# A nanobody against a PqqD family protein

The target is a PqqD family protein from Halieaceae, possibly a single domain of it: MDLDQLISLSPKVISQEIAGETVILDLQSECYFGLDAVGSRIWQLIREDASLRTIRDTLLEEYEVEEAQLLSDLEALLADARQRGLITLHRAPHTTDQTHN

The starting binder is a nanobody, numbered sequentially along its chain: QVQLQESGGGLVQAGGSLRLSCAASGSISRHSETTWYRQAPGKQREWVATMLSMNMMAYASSVEGRFTLSRDNAKNTVYLQMNSLKPEDTAVYYCNLDDNGIQYWGQGTQVTVSS

Computed backbone of the complex, before any changes:
Amino acid sequence: MDLDQLISLSPKVISQEIAGETVILDLQSECYFGLDAVGSRIWQLIREDASLRTIRDTLLEEYEVEEAQLLSDLEALLADARQRGLITLHRAPHTTDQTHN
Amino acid sequence: QVQLQESGGGLVQAGGSLRLSCAASGSISRHSETTWYRQAPGKQREWVATMLSMNMMAYASSVEGRFTLSRDNAKNTVYLQMNSLKPEDTAVYYCNLDDNGIQYWGQGTQVTVSS
């Protein structure tokens, strides 16, 4: 996992936080998603353009959890969200980098 | 090795509520997924909702706002709270657990919603 990767939210989702939990509507798939309190915190950090490194560091500070467990849970959540088309992962551009589709 | 036990079905009037349970015995991974399906007589099986690993739940649009997933990790149990039930929710509800690509199925529980 590249901790300096950036995460983008799909432009086709709408989300709302209620009582520390999040509801996500995917306009393309006609599915609704829910996130619990921890998932909602991660979603909020993604909306604030946090890198994976910032998300990890923030959650380690806010929760009593071992880093290995946190990274495993974070990786699983991000994989689920990516598979469902809710996010994409990408790198910051470099002056000499080429991008592939 | 892993066995699923479904419960909570029954007969209820329209507008009523039921809570289904899917309890797993045995050792399951932290990131296992639990899915509820339903099948009415003469119809194809329909996806209802999935408790994805740890923090995320997904719902079919047909049940949006009326059904809610939750879990009790100490009991290895996933719940489907069904509110505002309609006659069209009448079906046998099945629980599926996917643990590292190995799938387990419950026997199904009947839900009948009368008008």

The site has two parts. A target strand running through Tyr32, Phe33 and Gly34 leads into a loop at Asp36, and the nanobody's CDR2 pairs with this stretch backbone to backbone. Alongside lies a helical face bearing the target's Gln69, Asp73, Leu77, Asp80 and Arg84, which meets both CDR1 and CDR2.

All structures here are computed, so read every effect on binding as a prediction. Each step mutates the baseline, meaning the best design so far.

## CDR2 against the helical face

Step 1 makes R30E, S53N and N55H. Arg30 starts in a salt bridge with target Asp73, Ser53 hydrogen-bonds to target Asp80, and Asn55 holds target Asp36 and Val38. The complex is predicted to be tighter than with the starting design, and this becomes the baseline. Asn53 keeps its hydrogen bond and adds packing on the target's Ala76 and Leu77, while His55 preserves the loop contacts. Glu30 gives up the salt bridge, so the gain probably comes from CDR2.

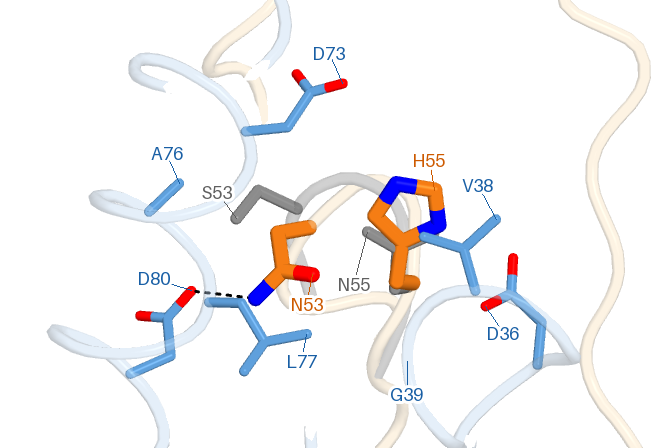
N55H and S53N near target Asp36, Val38, Leu77 and Asp80, with old side chains gray, new ones orange and target residues blue. Here and below, any dashes link polar atoms that lie close in one sampled model; the text follows the consensus of the predictions, so the two can differ.

Step 2 tries N53Y and A58L, replacing that new asparagine and an alanine resting on target Phe33. Next to the baseline, the variant is predicted to bind far worse. It finds no reliable pose, so I can only suspect that tyrosine is too bulky against the helix.

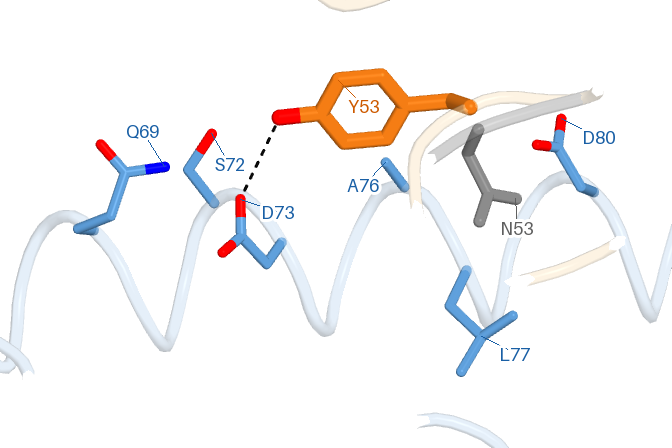
N53Y beside target Ala76, Leu77 and Asp80.

Step 3 combines E30R, M54I, M56L and A58E. Glu30 and Met54 only graze the target, Met56 sits among the target's Phe33, Leu35, Asp80 and Ala81, and Ala58 touches its Phe33. The modelled interface is better, and all four mutations carry forward. Arg30 recovers the salt bridge to target Asp73, Ile54 packs on that same aspartate, Leu56 also reaches target Leu77, and Glu58 pairs with target Arg84. Charge matching and a snugger hydrophobic fit may both contribute.

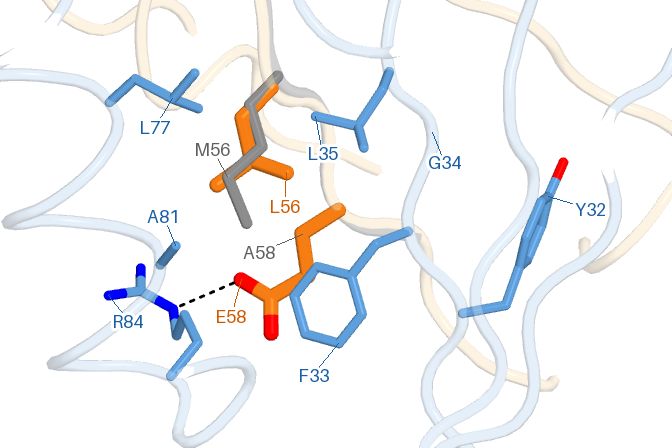
M56L and A58E with target Phe33, Leu35, Leu77 and Arg84.

## The charged positions at Asp73 and Arg84

Step 4 brings R30D, E58A and N100L. Arg30 and Glu58 hold the salt bridges just described, while Asn100, in CDR3, has no lasting contact. With these introduced, we expect weaker binding. Neither Asp30 nor Leu100 engages the target, and Ala58 retains only target Phe33. Losing both ion pairs is a plausible cause.

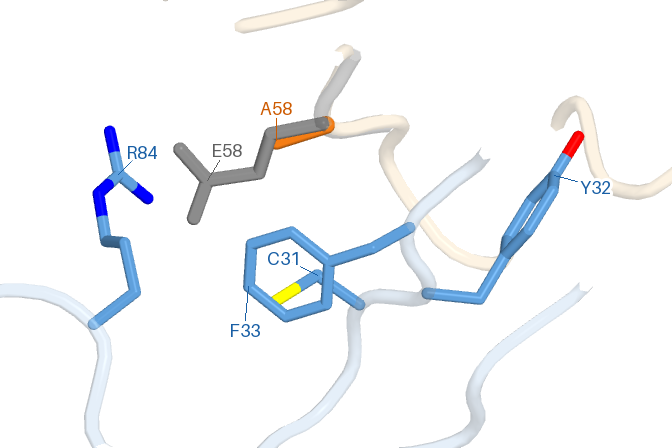
E58A near target Phe33 and Arg84.

Step 5 makes R30Q, L52F, I54K and M57N. Arg30 and Ile54 meet target Asp73, Leu52 lies across target Asp80 and Arg84, and Met57 covers target Gly34 and Leu35. The predicted consequence for complex formation is a large loss. Gln30 hydrogen-bonds to target Gln69, Lys54 takes over the salt bridge, and Phe52 keeps leucine's partners. Asn57 retains the backbone bond to target Gly34 but loses the packing, which may be part of the cost.

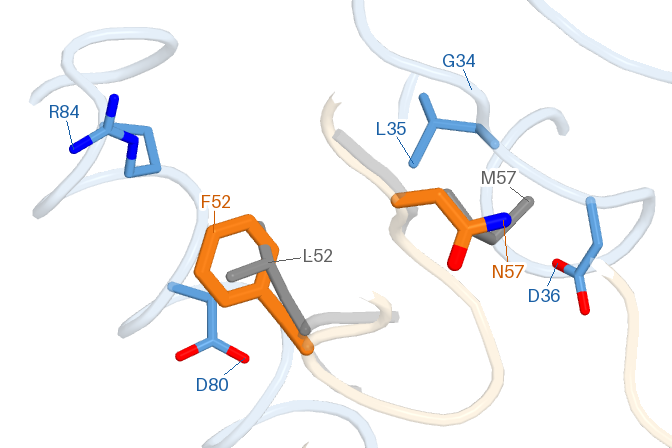
M57N and L52F with target Gly34, Leu35, Asp80 and Arg84.

## The strand edge and the neighboring helix

Step 6 tests R30H, L52T, N53D and Y59F. The first three replace residues gripping the target helix, while Tyr59 pairs with the backbone of target Tyr32 and packs on it and Phe33. The modelled complex is far looser than the baseline's. Thr52 and Asp53 disengage, and His30 and Phe59 hardly make contact. An aspartate at 53 would face target Asp80, so repulsion may contribute.

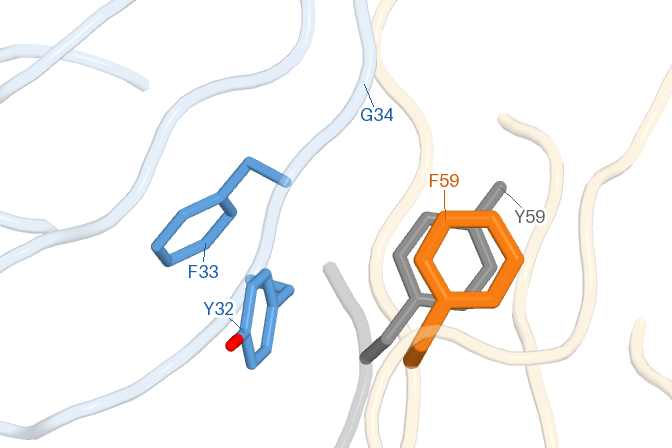
Y59F beside target Tyr32, Phe33 and Gly34.

Step 7 introduces L52F, L56I, E58G and Y59H. Leu52 and Glu58 flank target Arg84, Leu56 nestles between strand and helix, and Tyr59 lies on target Tyr32. This variant is predicted to bind much worse than the baseline. Phe52 gains target Phe33 and His59 keeps the backbone pairing, but Ile56 loses the target's Phe33 and Asp80, and Gly58 scarcely touches anything. Beta-branching may fit the pocket poorly, and glycine may loosen the strand.

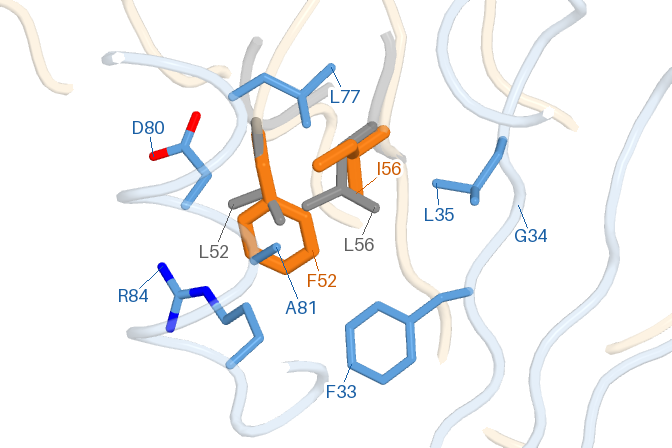
L56I and L52F among target Phe33, Leu35, Leu77, Asp80 and Arg84.

Step 8 makes R30F, M57R, E58S and Y59L, replacing both salt-bridging residues along with the methionine and tyrosine lying on the target strand. The interface is expected to be poorer. Arg57 finds target Glu21, and the binder's Glu33 picks up target Arg84. These new pairs apparently cannot offset Phe30 leaving target Asp73 and the thinner packing along the strand, although the backbone bonds at 57 and 59 survive.

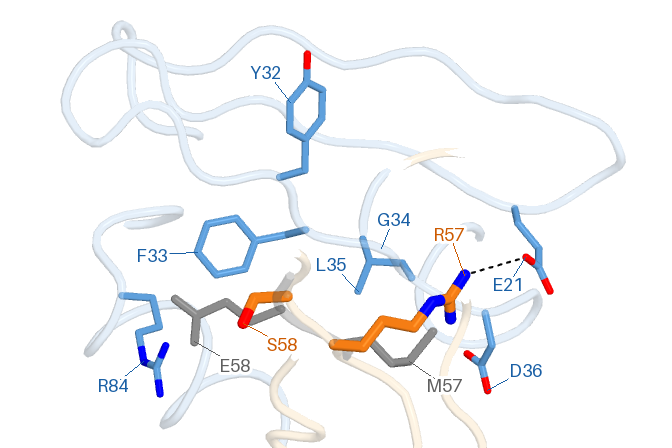
M57R and E58S near target Glu21, Phe33, Gly34 and Arg84.

Step 9 pairs R30D with L52Y, altering the partner of target Asp73 and the leucine on target Asp80 and Arg84. The predicted verdict is impairment. Tyr52 adds a hydrogen bond to target Arg84, but Glu58 loses its salt bridge there and Asp30 makes no stable contact. The tyrosine may merely trade one interaction for another, while target Asp73 goes without a positive partner.

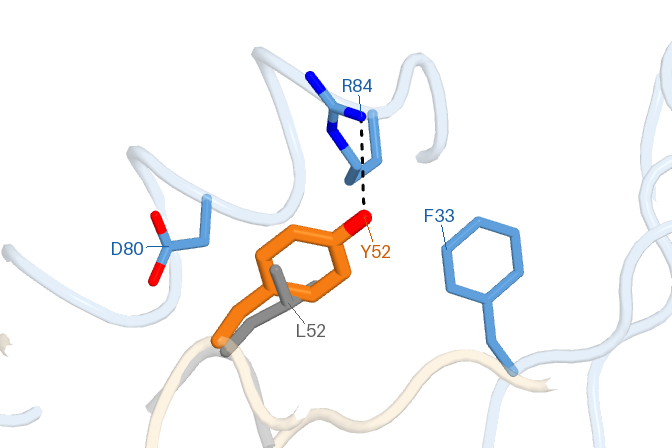
L52Y with target Phe33, Asp80 and Arg84.

Step 10 combines R30S, N53L, H55N and Y59E. The old residues span the site, touching the target's Asp73, Asp80, Asp36 and Tyr32 respectively. The computed effect is a large loss of binding, with no dependable pose to inspect. Asn55 was accommodated in the starting design, so I would look first to the others, such as Leu53, which cannot offer a side-chain hydrogen bond.

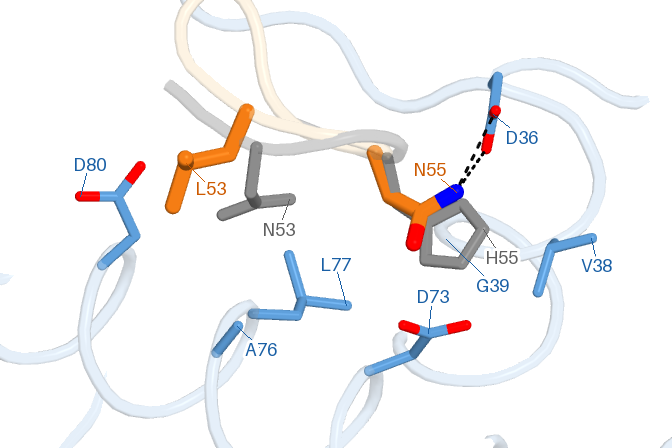
H55N and N53L near target Asp36, Val38, Leu77 and Asp80.

Step 11 tries L52N, N53R, M57Q and Y59I. Leu52 and Asn53 sit on target Asp80, and Met57 and Tyr59 follow the target strand. The complex is predicted to be much looser than the baseline's. No trustworthy pose emerges, so contacts cannot tell us which mutation is responsible.

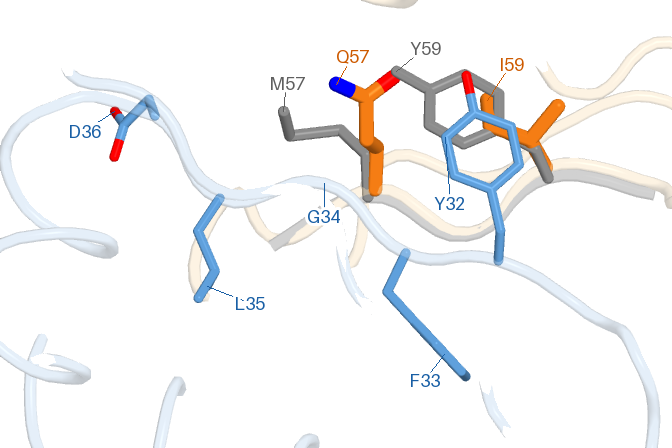
M57Q and Y59I by target Tyr32 through Asp36, with the variant laid onto the earlier design's pose.

## Around Asp73 and Asp80

Step 12 makes I54K and E58A, where isoleucine packs on target Asp73 and glutamate pairs with target Arg84. Compared with the baseline, predicted binding is worse. Lys54 forms a salt bridge to target Asp73, but Ala58 cannot form one, and Arg30, His31 and Leu52 each lose some helix packing. Since Arg30 already serves that aspartate, a second cation may add little.

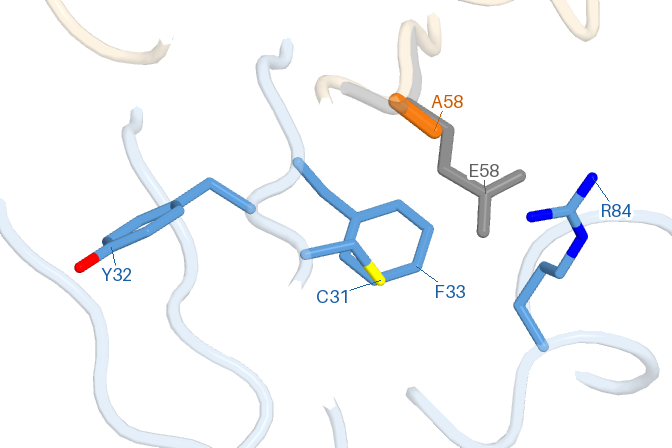
E58A beside target Tyr32, Phe33 and Arg84.

Step 13 brings H31L, L52D and I54K. His31 hydrogen-bonds to target Ser72 and packs on Asp73 and Ala76, while Leu52 and Ile54 lie on the same target helix. The modelled interface is far poorer. Leu31 and Lys54 make no lasting contact, and Asp52 puts a negative charge beside target Asp80, which probably helps push the helix away.

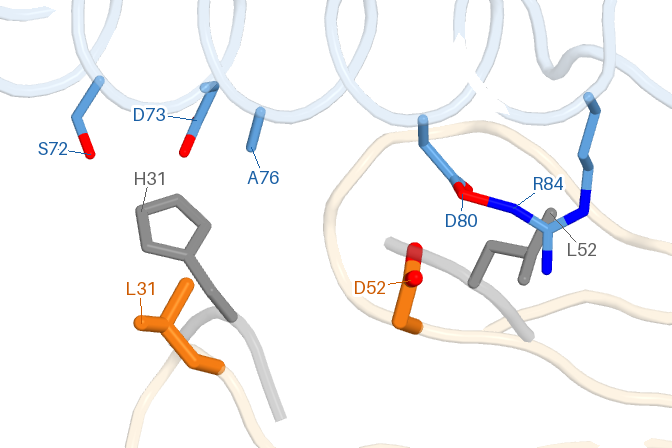
L52D and H31L facing target Ser72, Asp73, Ala76 and Asp80.

Step 14 joins L52Y and I54K, replacing the aliphatic side chains on target Asp80 and Asp73. Introducing them is predicted to impair binding severely. Tyr52 hydrogen-bonds to target Arg84 and Lys54 pairs with target Asp73, yet Leu56 slips off target Leu77 and the framework's Trp47 leaves target Cys31. The polar gains may come at the expense of overall fit.

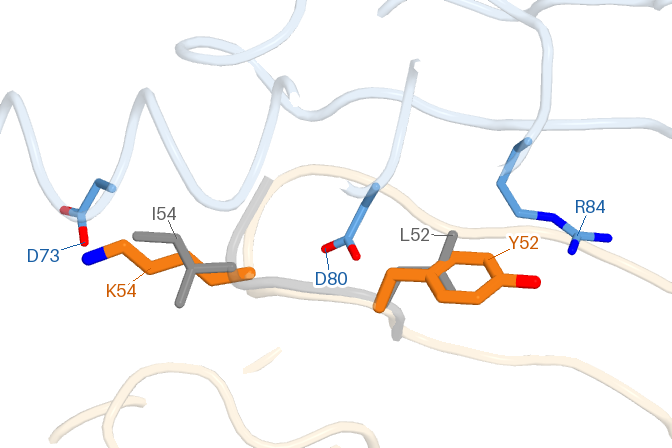
L52Y and I54K with target Asp73, Asp80 and Arg84.

Step 15 makes H31Q, L52G and E58D. His31 holds target Ser72, and Leu52 and Glu58 both contact target Arg84. The expected result is a large loss, and the model settles on no convincing pose. Stripping the side chain from 52 and shortening 58 could leave that end of the helix unsupported, though this is conjecture.

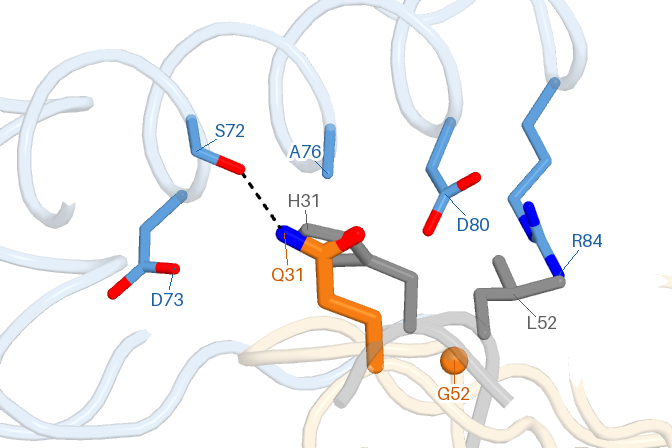
H31Q and L52G near target Ser72, Ala76, Asp80 and Arg84.

Step 16 pairs R30D with I54K, changing two residues that touch target Asp73. The predicted complex is about as tight as the baseline's, which stays in place. Asp30 hydrogen-bonds to target Gln69 despite sitting near the like-charged Asp73, and Lys54 supplies the salt bridge. Set beside steps 4 and 9, this suggests the aspartate's positive partner can come from either position.

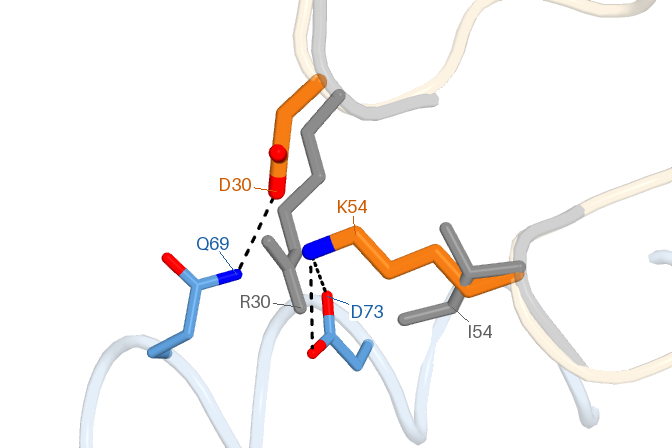
R30D and I54K with target Gln69 and Asp73.

## The Tyr32 edge and the CDR1 flank

Step 17 makes I54L and Y59I. Ile54 packs on target Asp73, and Tyr59 meets target Tyr32 through both backbone and side chain. Next to the baseline, the variant is predicted to bind better, and both mutations carry forward. Leu54 keeps its partner, Ile59 retains only the backbone bond, and Ser61 now packs on target Tyr32. The binder's Glu33 also no longer sits close to target Asp80. That relief, or isoleucine's preference for strands, may help, but the contacts offer no clear explanation.

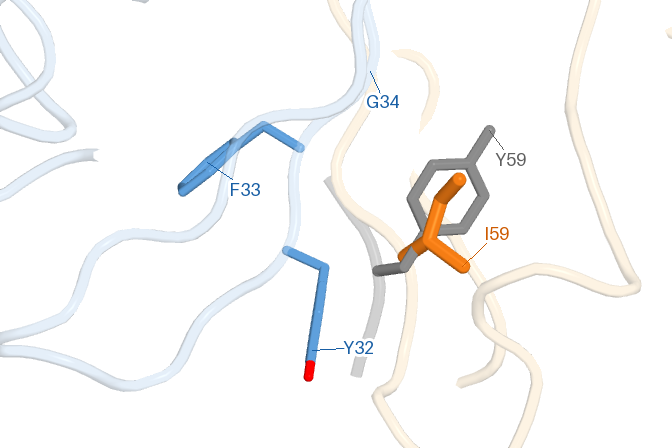
Y59I beside target Tyr32, Phe33 and Gly34.

Step 18 tests R30D, E58A, I59Y and N100R. Arg30 binds target Gln69 and Asp73, Glu58 now only packs on target Phe33, Ile59 pairs with target Tyr32, and Asn100 is free. The computed interface is far weaker. Tyr59 regains its packing, but Asp30 just brushes target Gln69, His31 and Leu54 lose their packing on target Asp73, and Arg100 finds no partner. Release of that aspartate is a likely contributor.

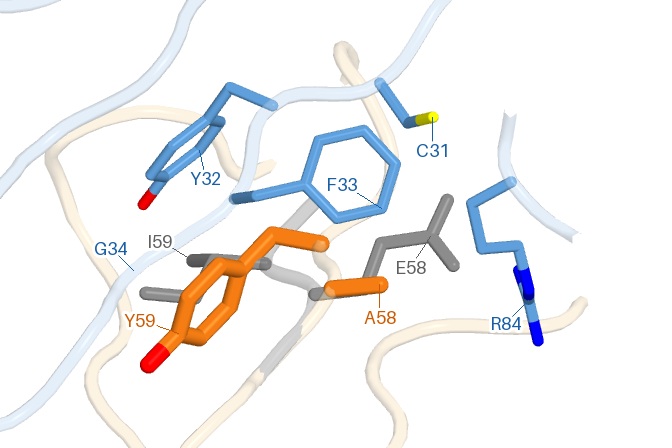
E58A and I59Y along target Tyr32, Phe33 and Gly34, with Arg84 nearby.

Step 19 makes R30E and E58A, replacing the arginine on target Asp73 and the glutamate on target Phe33. With these in place, we expect poorer binding. Ala58 still packs, and Glu30 hydrogen-bonds to target Gln69, but it brings a like charge to target Asp73, which Leu54 lets go. The charge reversal, with no lysine at 54 to compensate, is the likelier cause.

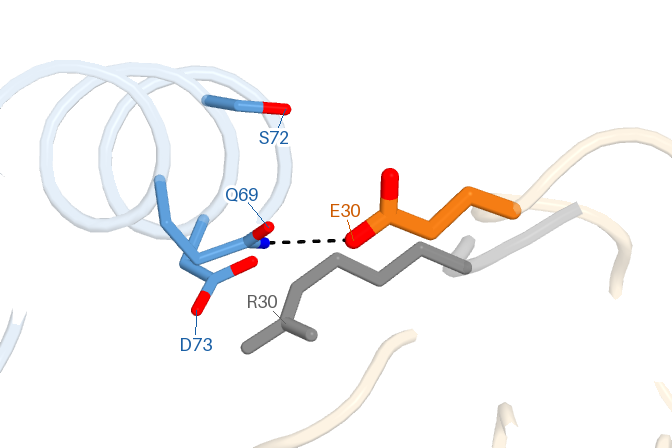
R30E near target Gln69, Ser72 and Asp73.

## What the site asks of a binder

The best design comes from step 17. It carries S53N, M54L, N55H, M56L, A58E and Y59I, has a confidently modelled interface, and is predicted to bind far better than the start.

Its sequence is: QVQLQESGGGLVQAGGSLRLSCAASGSISRHSETTWYRQAPGKQREWVATMLNLHLMEIASSVEGRFTLSRDNAKNTVYLQMNSLKPEDTAVYYCNLDDNGIQYWGQGTQVTVSS

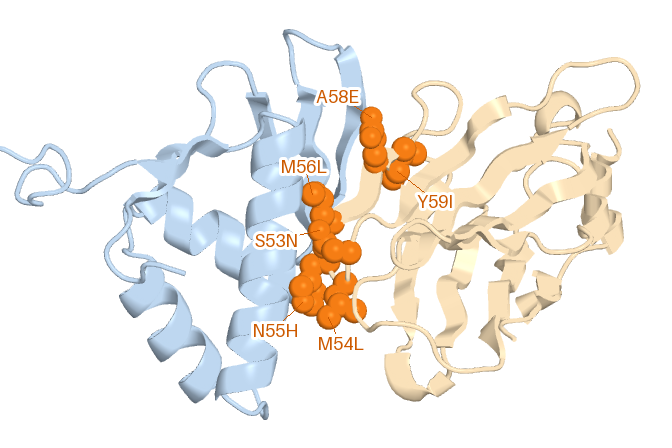
The final complex, with the target pale blue, the binder pale orange and side chains that differ from the start as orange spheres.

The predictions favor a CDR2 that pairs its backbone at 55, 57 and 59 with the target's Asp36, Gly34 and Tyr32, and sets Leu56 into the hydrophobic pocket formed by the target's Phe33, Leu35, Leu77, Ala81 and Leu86. Histidine suits 55, methionine 57 and isoleucine 59. Glutamate is favored at 58, although its salt bridge to target Arg84 is absent from the final model.

On the helix, they favor a positive partner for target Asp73, supplied by Arg30, with His31 and an aliphatic residue at 54 packed alongside. Target Asp80 is best served by a small, neutral hydrogen-bond donor at 53 and by leucine at 52, where every replacement tried belongs to a variant with weaker predicted binding.

They argue against acids facing target Asp80, bulky residues at 53, and an acid at 30 without a compensating cation. Most of these preferences are inferred from mutations made together, and several variants gain a salt bridge yet fare worse, so a new polar contact is best judged together with the packing lost around it.